User: Which surface of the YdaS family helix-turn-helix protein does this nanobody cover?

The target sequence is MTLDDFLNSKSPKMSHAAFAELIDASQATVSRYLNGDRFPPPETIRKIVSATKGKVTADDLLVGFERAKKAKASESAA

The starting nanobody is QVQLQESGGGLVQPGGSLRLSCAASGSIVSTYLMGWYRQPPGKQREWVATIFSSGFIMYADSVKGRFAISRDNAKNTVYLQMNDLKPEDTAVYYCNALRGIKESWGQGTQVTVSS

Co-folded model of the target and the binder:
Amino acid sequence: MTLDDFLNSKSPKMSHAAFAELIDASQATVSRYLNGDRFPPPETIRKIVSATKGKVTADDLLVGFERAKKAKASESAA
Amino acid sequence: QVQLQESGGGLVQPGGSLRLSCAASGSIVSTYLMGWYRQPPGKQREWVATIFSSGFIMYADSVKGRFAISRDNAKNTVYLQMNDLKPEDTAVYYCNALRGIKESWGQGTQVTVSS
């Protein structure tokens, strides 16, 4: 599943700040990953995969990033 | 799990080239996030290059344009071609494999760039 799907799968939904604590990153950094503004370096990919117990894979992060970039491009053009 | 064995390290002059190999056994490299890392003397391990299961490739800025990662699925091996080597490239180079939560490291191979 994408990282966005993982956060939304929690009850209650997991915030960007809460996930940032799990991977020892800032909230701003996690927000950038989810918004398609930044792709995580491999060390951070490992932390994300571990924190999600493998539900979010490295390939899932790539798919989610490209999807978020497309969504921003469409929003700007509209 | 997957076992990784690096080779191809050695002593080389500045401007020289080396090709590192990471031979895998116990599993297929094309199903992993495969990567090269290095630990310079007295410094923390740093990322060098990554090839995704999909074939997407990333490099650290310090090696971009000089290093090339590749994968040979028939030989179950990942390579790091290192060109235009500099003294600051001196490090132990490690191969890494990640699939889901499972991570494997090789033993490392020494690369020394010295005049």
């Amino acid at each position: 599943m994408t990282l966005d799907d993982f956060l939304n799968s929690k009850s209650p939904k997991m915030s960007h700040a809460a996930f940032a604590e799990l991977i020892d990153a800032s909230q701003a950094t996690v927000s950038r990953y989810l918004n398609g503004d930044r792709f995580p370096p491999p060390e951070t990919i490992r932390k994300i995969v571990s924190a999600t117990k493998g539900k979010v894979t490295a390939d899932d992060l790539l798919v989610g990033f490209e999807r978020a970039k497309k969504a921003k491009a469409s929003e700007s053009a509209a | 799990q997957v076992q990784l064995q690096e080779s191809g390290g050695g002593l080389v002059q500045p401007g020289g080239s080396l090709r590192l190999s990471c031979a895998a056994s116990g599993s297929i490299v094309s199903t992993y996030l495969m990567g090269w890392y290095r630990q310079p003397p007295g410094k923390q391990r740093e990322w060098v290059a990554t090839i995704f299961s999909s074939g997407f490739i990333m490099y650290a800025d310090s090696v971009k344009g000089r290093f090339a990662i590749s994968r040979d699925n028939a030989k179950n091996t990942v390579y790091l071609q290192m060109n235009d080597l500099k003294p600051e490239d001196t490090a132990v180079y490690y191969c890494n494999a990640l699939r889901g939560i499972k991570e494997s490291w090789g033993q490392g191979t020494q690369v020394t760039v010295s005049s």

Expert: The modelled site spans the target's loop from F39 to P41, the helical stretch from P42 to S50, and helical residues between A58 and E66. Numbering runs sequentially along each chain, without an antibody scheme. All structures and outcomes here are computed, not measured, with each effect taken from a comparison of predicted interfaces. Each round modifies the best design so far, the parent sequence.

User: What does I101V do in the binder's CDR3?

Expert: The starting design has no reliable docking position, so I101 has no contacts to assign. The variant ranks about level with it and is not kept. Its placement is just as uncertain.

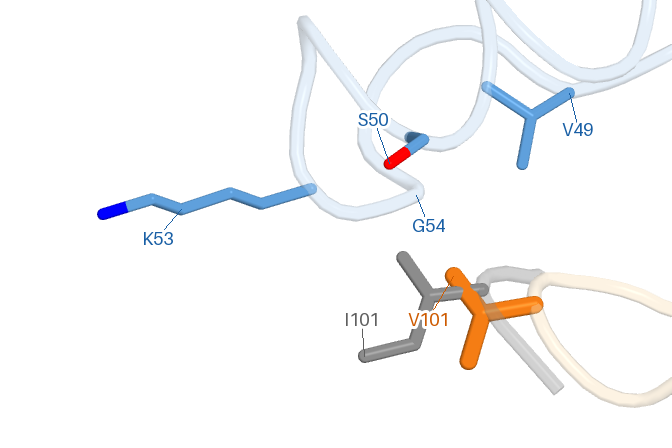
Binder substitution I101V near target V49, S50, K53 and G54, with the old side chain gray, the new one orange and target residues blue. Throughout, dashed lines are the polar contacts of just the one model drawn; only those that persist from model to model count as bonds in the text.

User: And I101E?

Expert: This puts a charge in place of the same unplaced isoleucine. It scores below the parent sequence and is dropped. Neither complex is modelled with confidence, so contacts cannot explain the loss.

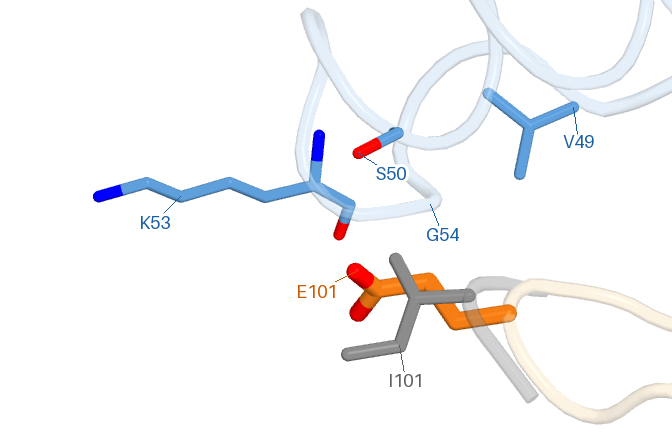
Binder substitution I101E, with target V49, S50, K53 and G54.

User: What about T50M in CDR2?

Expert: Binder T50 likewise has no known partner. The variant is predicted to bind more tightly and becomes the parent sequence. The nanobody now has a credible pose, with M50 against target P42. A longer, nonpolar side chain probably reaches a proline ring that threonine cannot cover well.

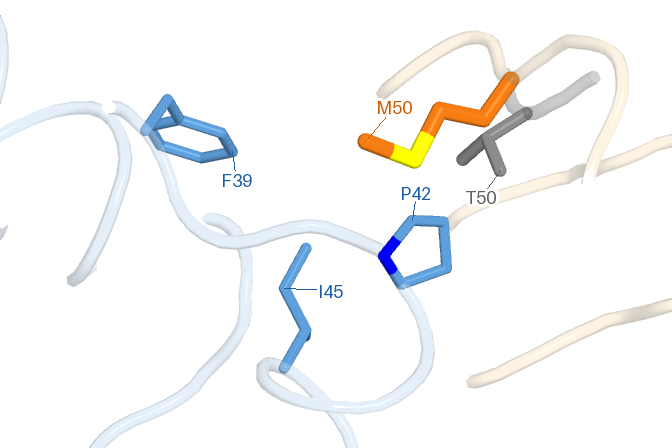
Binder substitution T50M, with target F39, P42 and I45.

User: How does F52M fare?

Expert: Binder F52, in CDR2, rests on target F39, A58 and L62. Methionine ranks higher and is carried forward. It keeps those partners, while binder M50 and F56 gain contact with target F39, and framework residue W47 meets target P41. Binder Y37 stops packing against target R46. Replacing a rigid ring with a flexible chain may let the neighbours settle onto the target's loop.

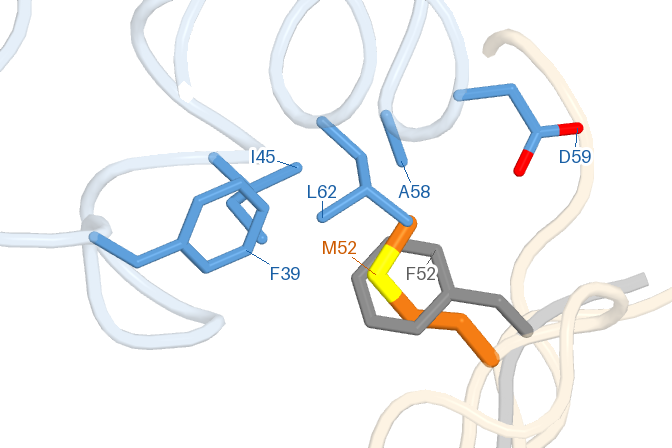
Binder substitution F52M, with target F39, A58 and L62 among the residues drawn.

User: What happens with M58Y?

Expert: Binder M58, also in CDR2, lies across target F39 and P41. With tyrosine, the design is predicted to bind far more weakly, so methionine stays. The complex loses its well-defined pose, perhaps because a broad ring with a hydroxyl fits poorly against this loop.

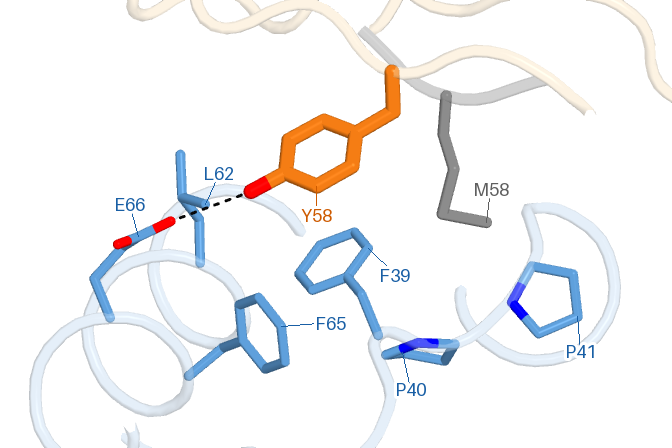
Binder substitution M58Y, with target F39, P40, P41 and nearby helical residues.

User: And a smaller side chain, M58V?

Expert: Valine replaces the same methionine bridging target F39 and P41. It scores far below the parent sequence and is discarded. It touches F39 but no longer P41. Binder Y37 picks up target P42, while binder N96 loses a hydrogen bond to target R46. Valine seems too short to span the loop.

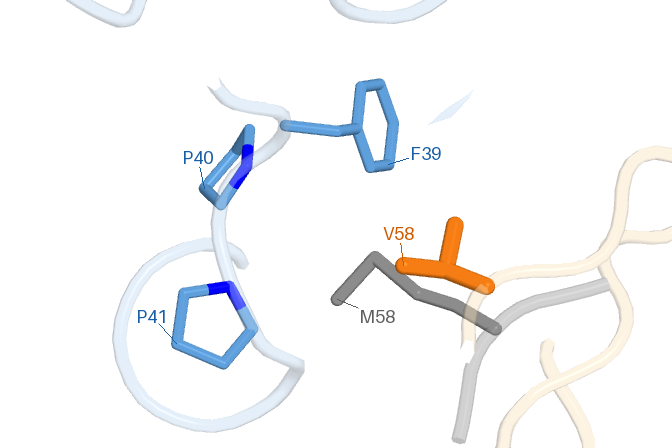
Binder substitution M58V, with target F39, P40 and P41.

User: What of M58I?

Expert: Isoleucine offers target F39 and P41 roughly the bulk of the methionine they touch. This variant is expected to be a much weaker binder and is not kept. No dependable pose emerges. Being hydrophobic is evidently not enough here, and methionine's unbranched reach may be what counts.

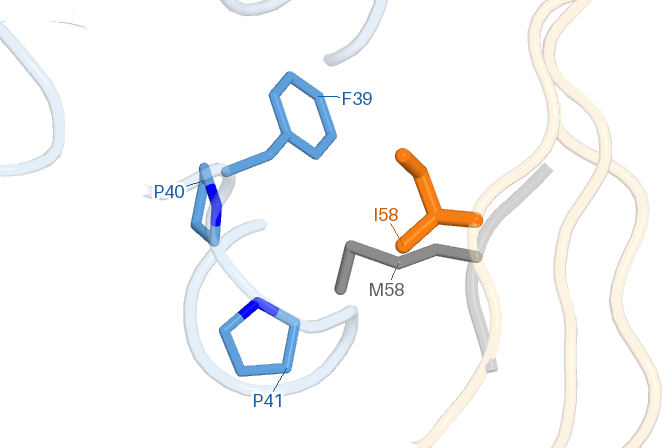
Binder substitution M58I, with target F39, P40 and P41.

User: How does M52L compare?

Expert: Binder M52 sits against target F39, A58 and L62. Leucine ranks about the same, and the parent sequence keeps methionine. All those contacts persist, which suggests that either aliphatic chain suits this patch better than the original aromatic ring.

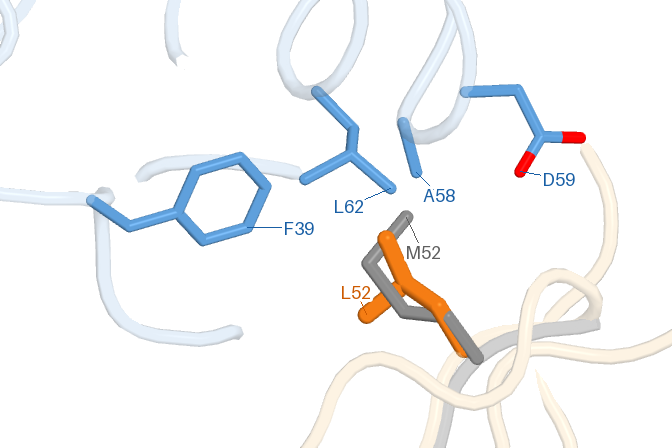
Binder substitution M52L, with target F39, A58, D59 and L62.

User: What does F56L do?

Expert: Binder F56, in CDR2, leans on target F39 and L62. Predicted binding is far weaker with leucine, so F56 remains. The nanobody can no longer be placed reliably. A flat aromatic face probably covers these residues in a way that a smaller, branched chain cannot.

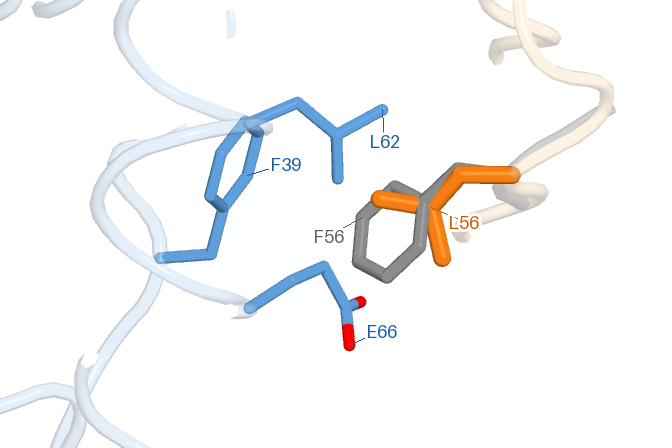
Binder substitution F56L, with target F39, L62 and E66.

User: What does I101V do in the current parent sequence?

Expert: Binder I101 now just grazes target V49. The variant scores level with the parent sequence and is set aside. Valine makes the same glancing contact, so the missing methyl group probably contributes little.

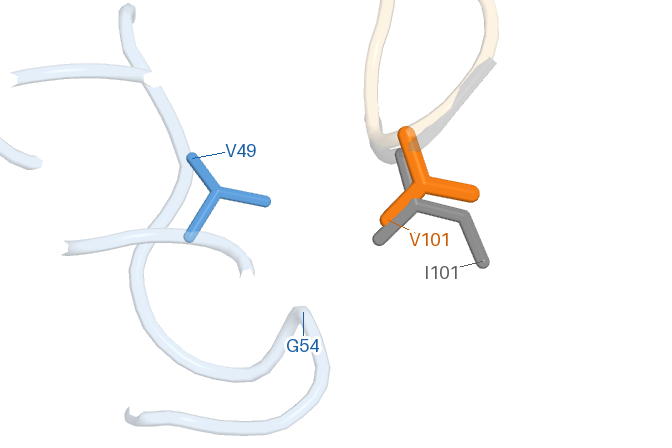
Binder substitution I101V, with target V49 and G54.

User: And L98Q in CDR3?

Expert: Binder L98 only brushes target R46. With glutamine, the design is predicted to bind far more tightly, and it becomes the parent sequence. Q98 packs against target P42 and R46, and hydrogen bonds to both R46 and the backbone of P42. Binder L33 also reaches target P42, and binder I101 settles onto target V49 and S50.

Some contacts go: binder M50 leaves target I45, and hydrogen bonds are lost from binder Y37 to target R46 and from binder S53 to target D59. The likely advantage is glutamine's amide, which can both donate and accept hydrogen bonds where leucine does neither.

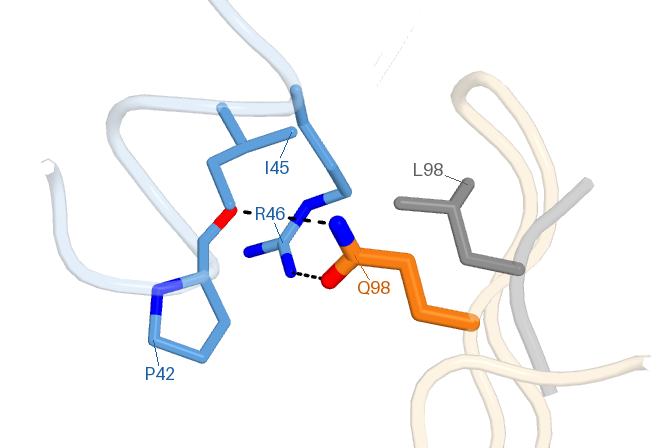
Binder substitution L98Q, with target P42, I45 and R46.

User: What about F56W, Q98D and E103W together?

Expert: Binder F56 now contacts target F39, L62 and F65. Q98 hydrogen bonds to target P42 and R46, and E103, in CDR3, packs against R46 and forms a salt bridge with it. The combination ranks far lower and is dropped. It yields no trustworthy pose. Aspartate lacks glutamine's reach and donor group, and E103W removes the salt bridge, but this round cannot apportion the loss.

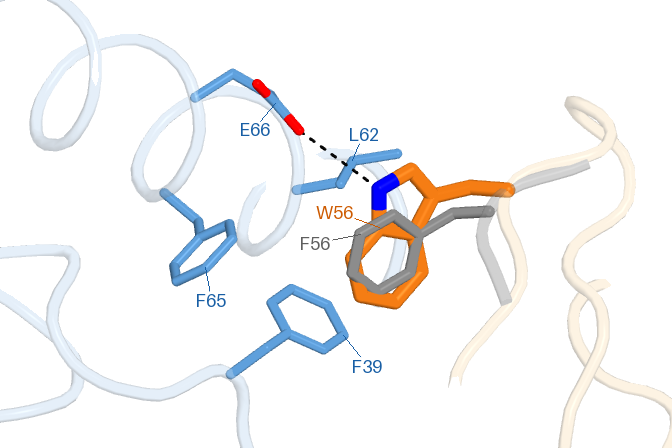
Binder substitution F56W from this combination, with target F39, L62, F65 and E66.

User: How does M58W do?

Expert: Binder M58 still spans target F39 and P41. Tryptophan scores far below it and is not kept. The new ring touches target F39 and F65 but gives up P41, while binder Y37 gains target P42. As with the other replacements, the likely problem is shape, since none shows methionine's contact with both F39 and P41.

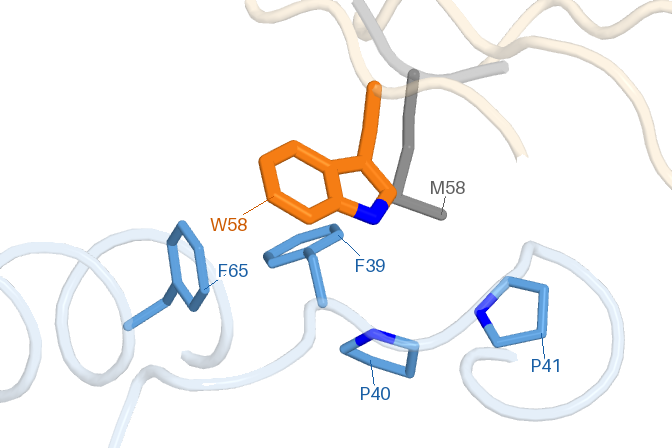
Binder substitution M58W, with target F39, P40, P41 and F65.

User: And F56W by itself?

Expert: The phenylalanine it replaces lies against target F39, L62 and F65. This design is expected to be a weaker binder, so F56 stays. Tryptophan keeps the same partners, and binder M50 regains target I45, so the contacts do not explain the decline. Phenylalanine may simply be the best size, between leucine and tryptophan. The loss is smaller than in the triple substitution, suggesting that Q98D, E103W or both added harm there.

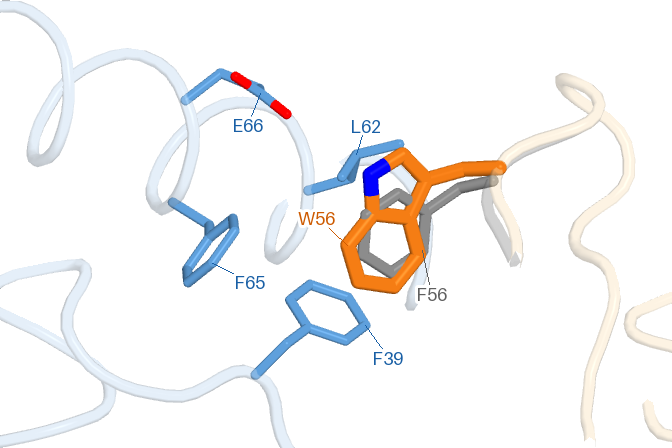
Binder substitution F56W, with target F39, L62, F65 and E66.

User: What comes of S54T, G100N and I101V together?

Expert: Binder S54, in CDR2, skims target L62. In CDR3, G100 lightly touches target R46 and V49, and I101 rests on target V49 and S50. Predicted binding is essentially unchanged, and the parent sequence stands. Binder T54 packs against target L62, N100 remains marginal, V101 keeps isoleucine's partners, and M50 reaches target I45. These positions seem tolerant, although opposing effects could cancel.

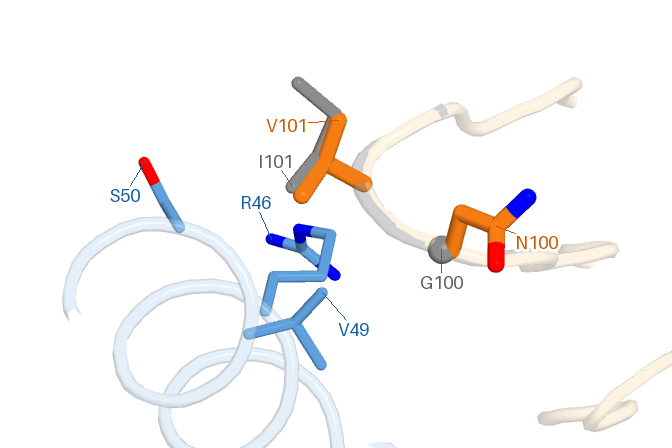
Binder substitutions I101V and G100N, with target R46, V49 and S50.

User: What does I28S do in CDR1?

Expert: Binder I28 makes no lasting contact with the target. The variant ranks alongside the parent sequence and is not adopted. Serine makes none either, as fits a position outside the interface.

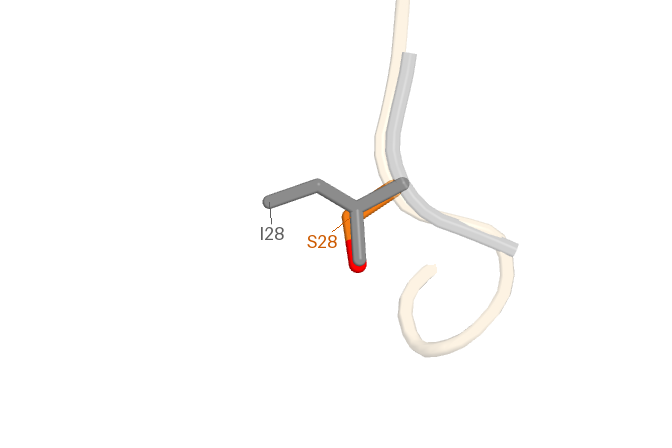
Binder substitution I28S, with no target residue near enough to draw.

User: And R99E, K102S and E103Q together in CDR3?

Expert: Binder R99 and K102 have no persistent partners on the target, while E103 packs against target R46 and forms a salt bridge with it. The combination scores above the parent sequence and is carried forward. E99 and S102 stay clear of the target, and Q103 keeps the packing against R46, now with a hydrogen bond. The loop's lower positive charge may suit a site bearing an arginine, but the contacts do not explain the gain, and no single substitution can take the credit.

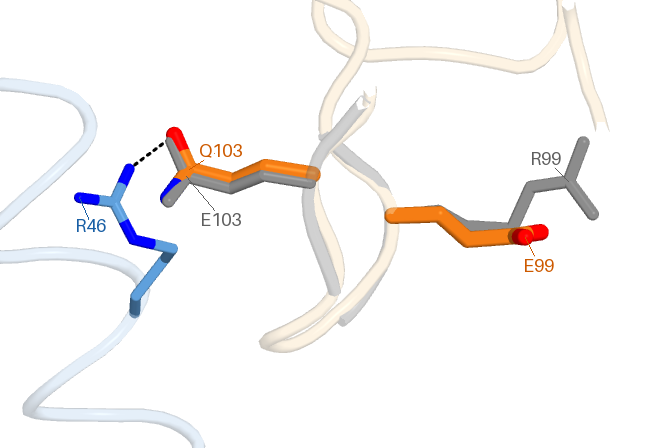
Binder substitutions E103Q and R99E, with target R46.

User: Which design is best overall?

Expert: That one, carrying T50M, F52M, L98Q, R99E, K102S and E103Q. It is predicted to bind far more tightly than the start, and its interface is modelled with confidence.

Its sequence is QVQLQESGGGLVQPGGSLRLSCAASGSIVSTYLMGWYRQPPGKQREWVAMIMSSGFIMYADSVKGRFAISRDNAKNTVYLQMNDLKPEDTAVYYCNAQEGISQSWGQGTQVTVSS

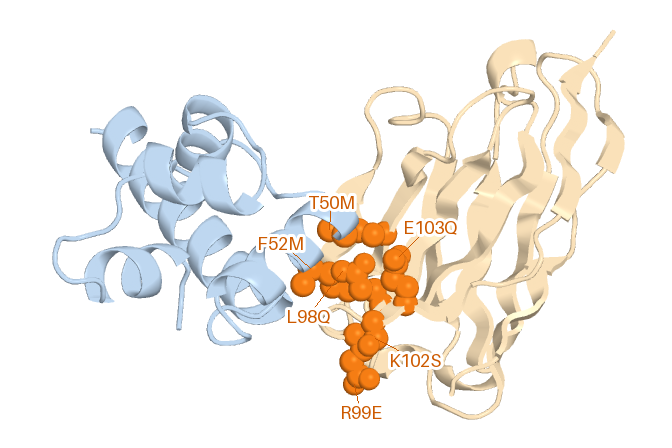
The whole final complex, with the target pale blue, the binder pale orange and side chains that differ from the start as orange spheres.

User: So what does this target want from a binder?

Expert: The predictions favor a closely fitted nonpolar surface around target F39, with polar partners for target R46. In CDR2, that means methionine at 50 against target F39 and P42, methionine or leucine at 52 against target F39, A58 and L62, phenylalanine at 56 against target F39, L62 and F65, and methionine at 58 across target F39 and P41. Binder L33 and W47 help cover the target's prolines.

In CDR3, they favor glutamine at 98, hydrogen bonding to target R46 and the backbone of P42. Glutamine at 103 also pairs with R46, so a salt bridge appears dispensable, at least alongside R99E and K102S. Isoleucine or valine at 101 serves to cover target V49 and S50.

The predictions disfavor branched or aromatic replacements at binder position 58, leucine or tryptophan at 56, and a return to threonine at 50, phenylalanine at 52 or leucine at 98. Glutamate at 101 and the pairing of Q98D with E103W also look unfavorable, on less direct evidence.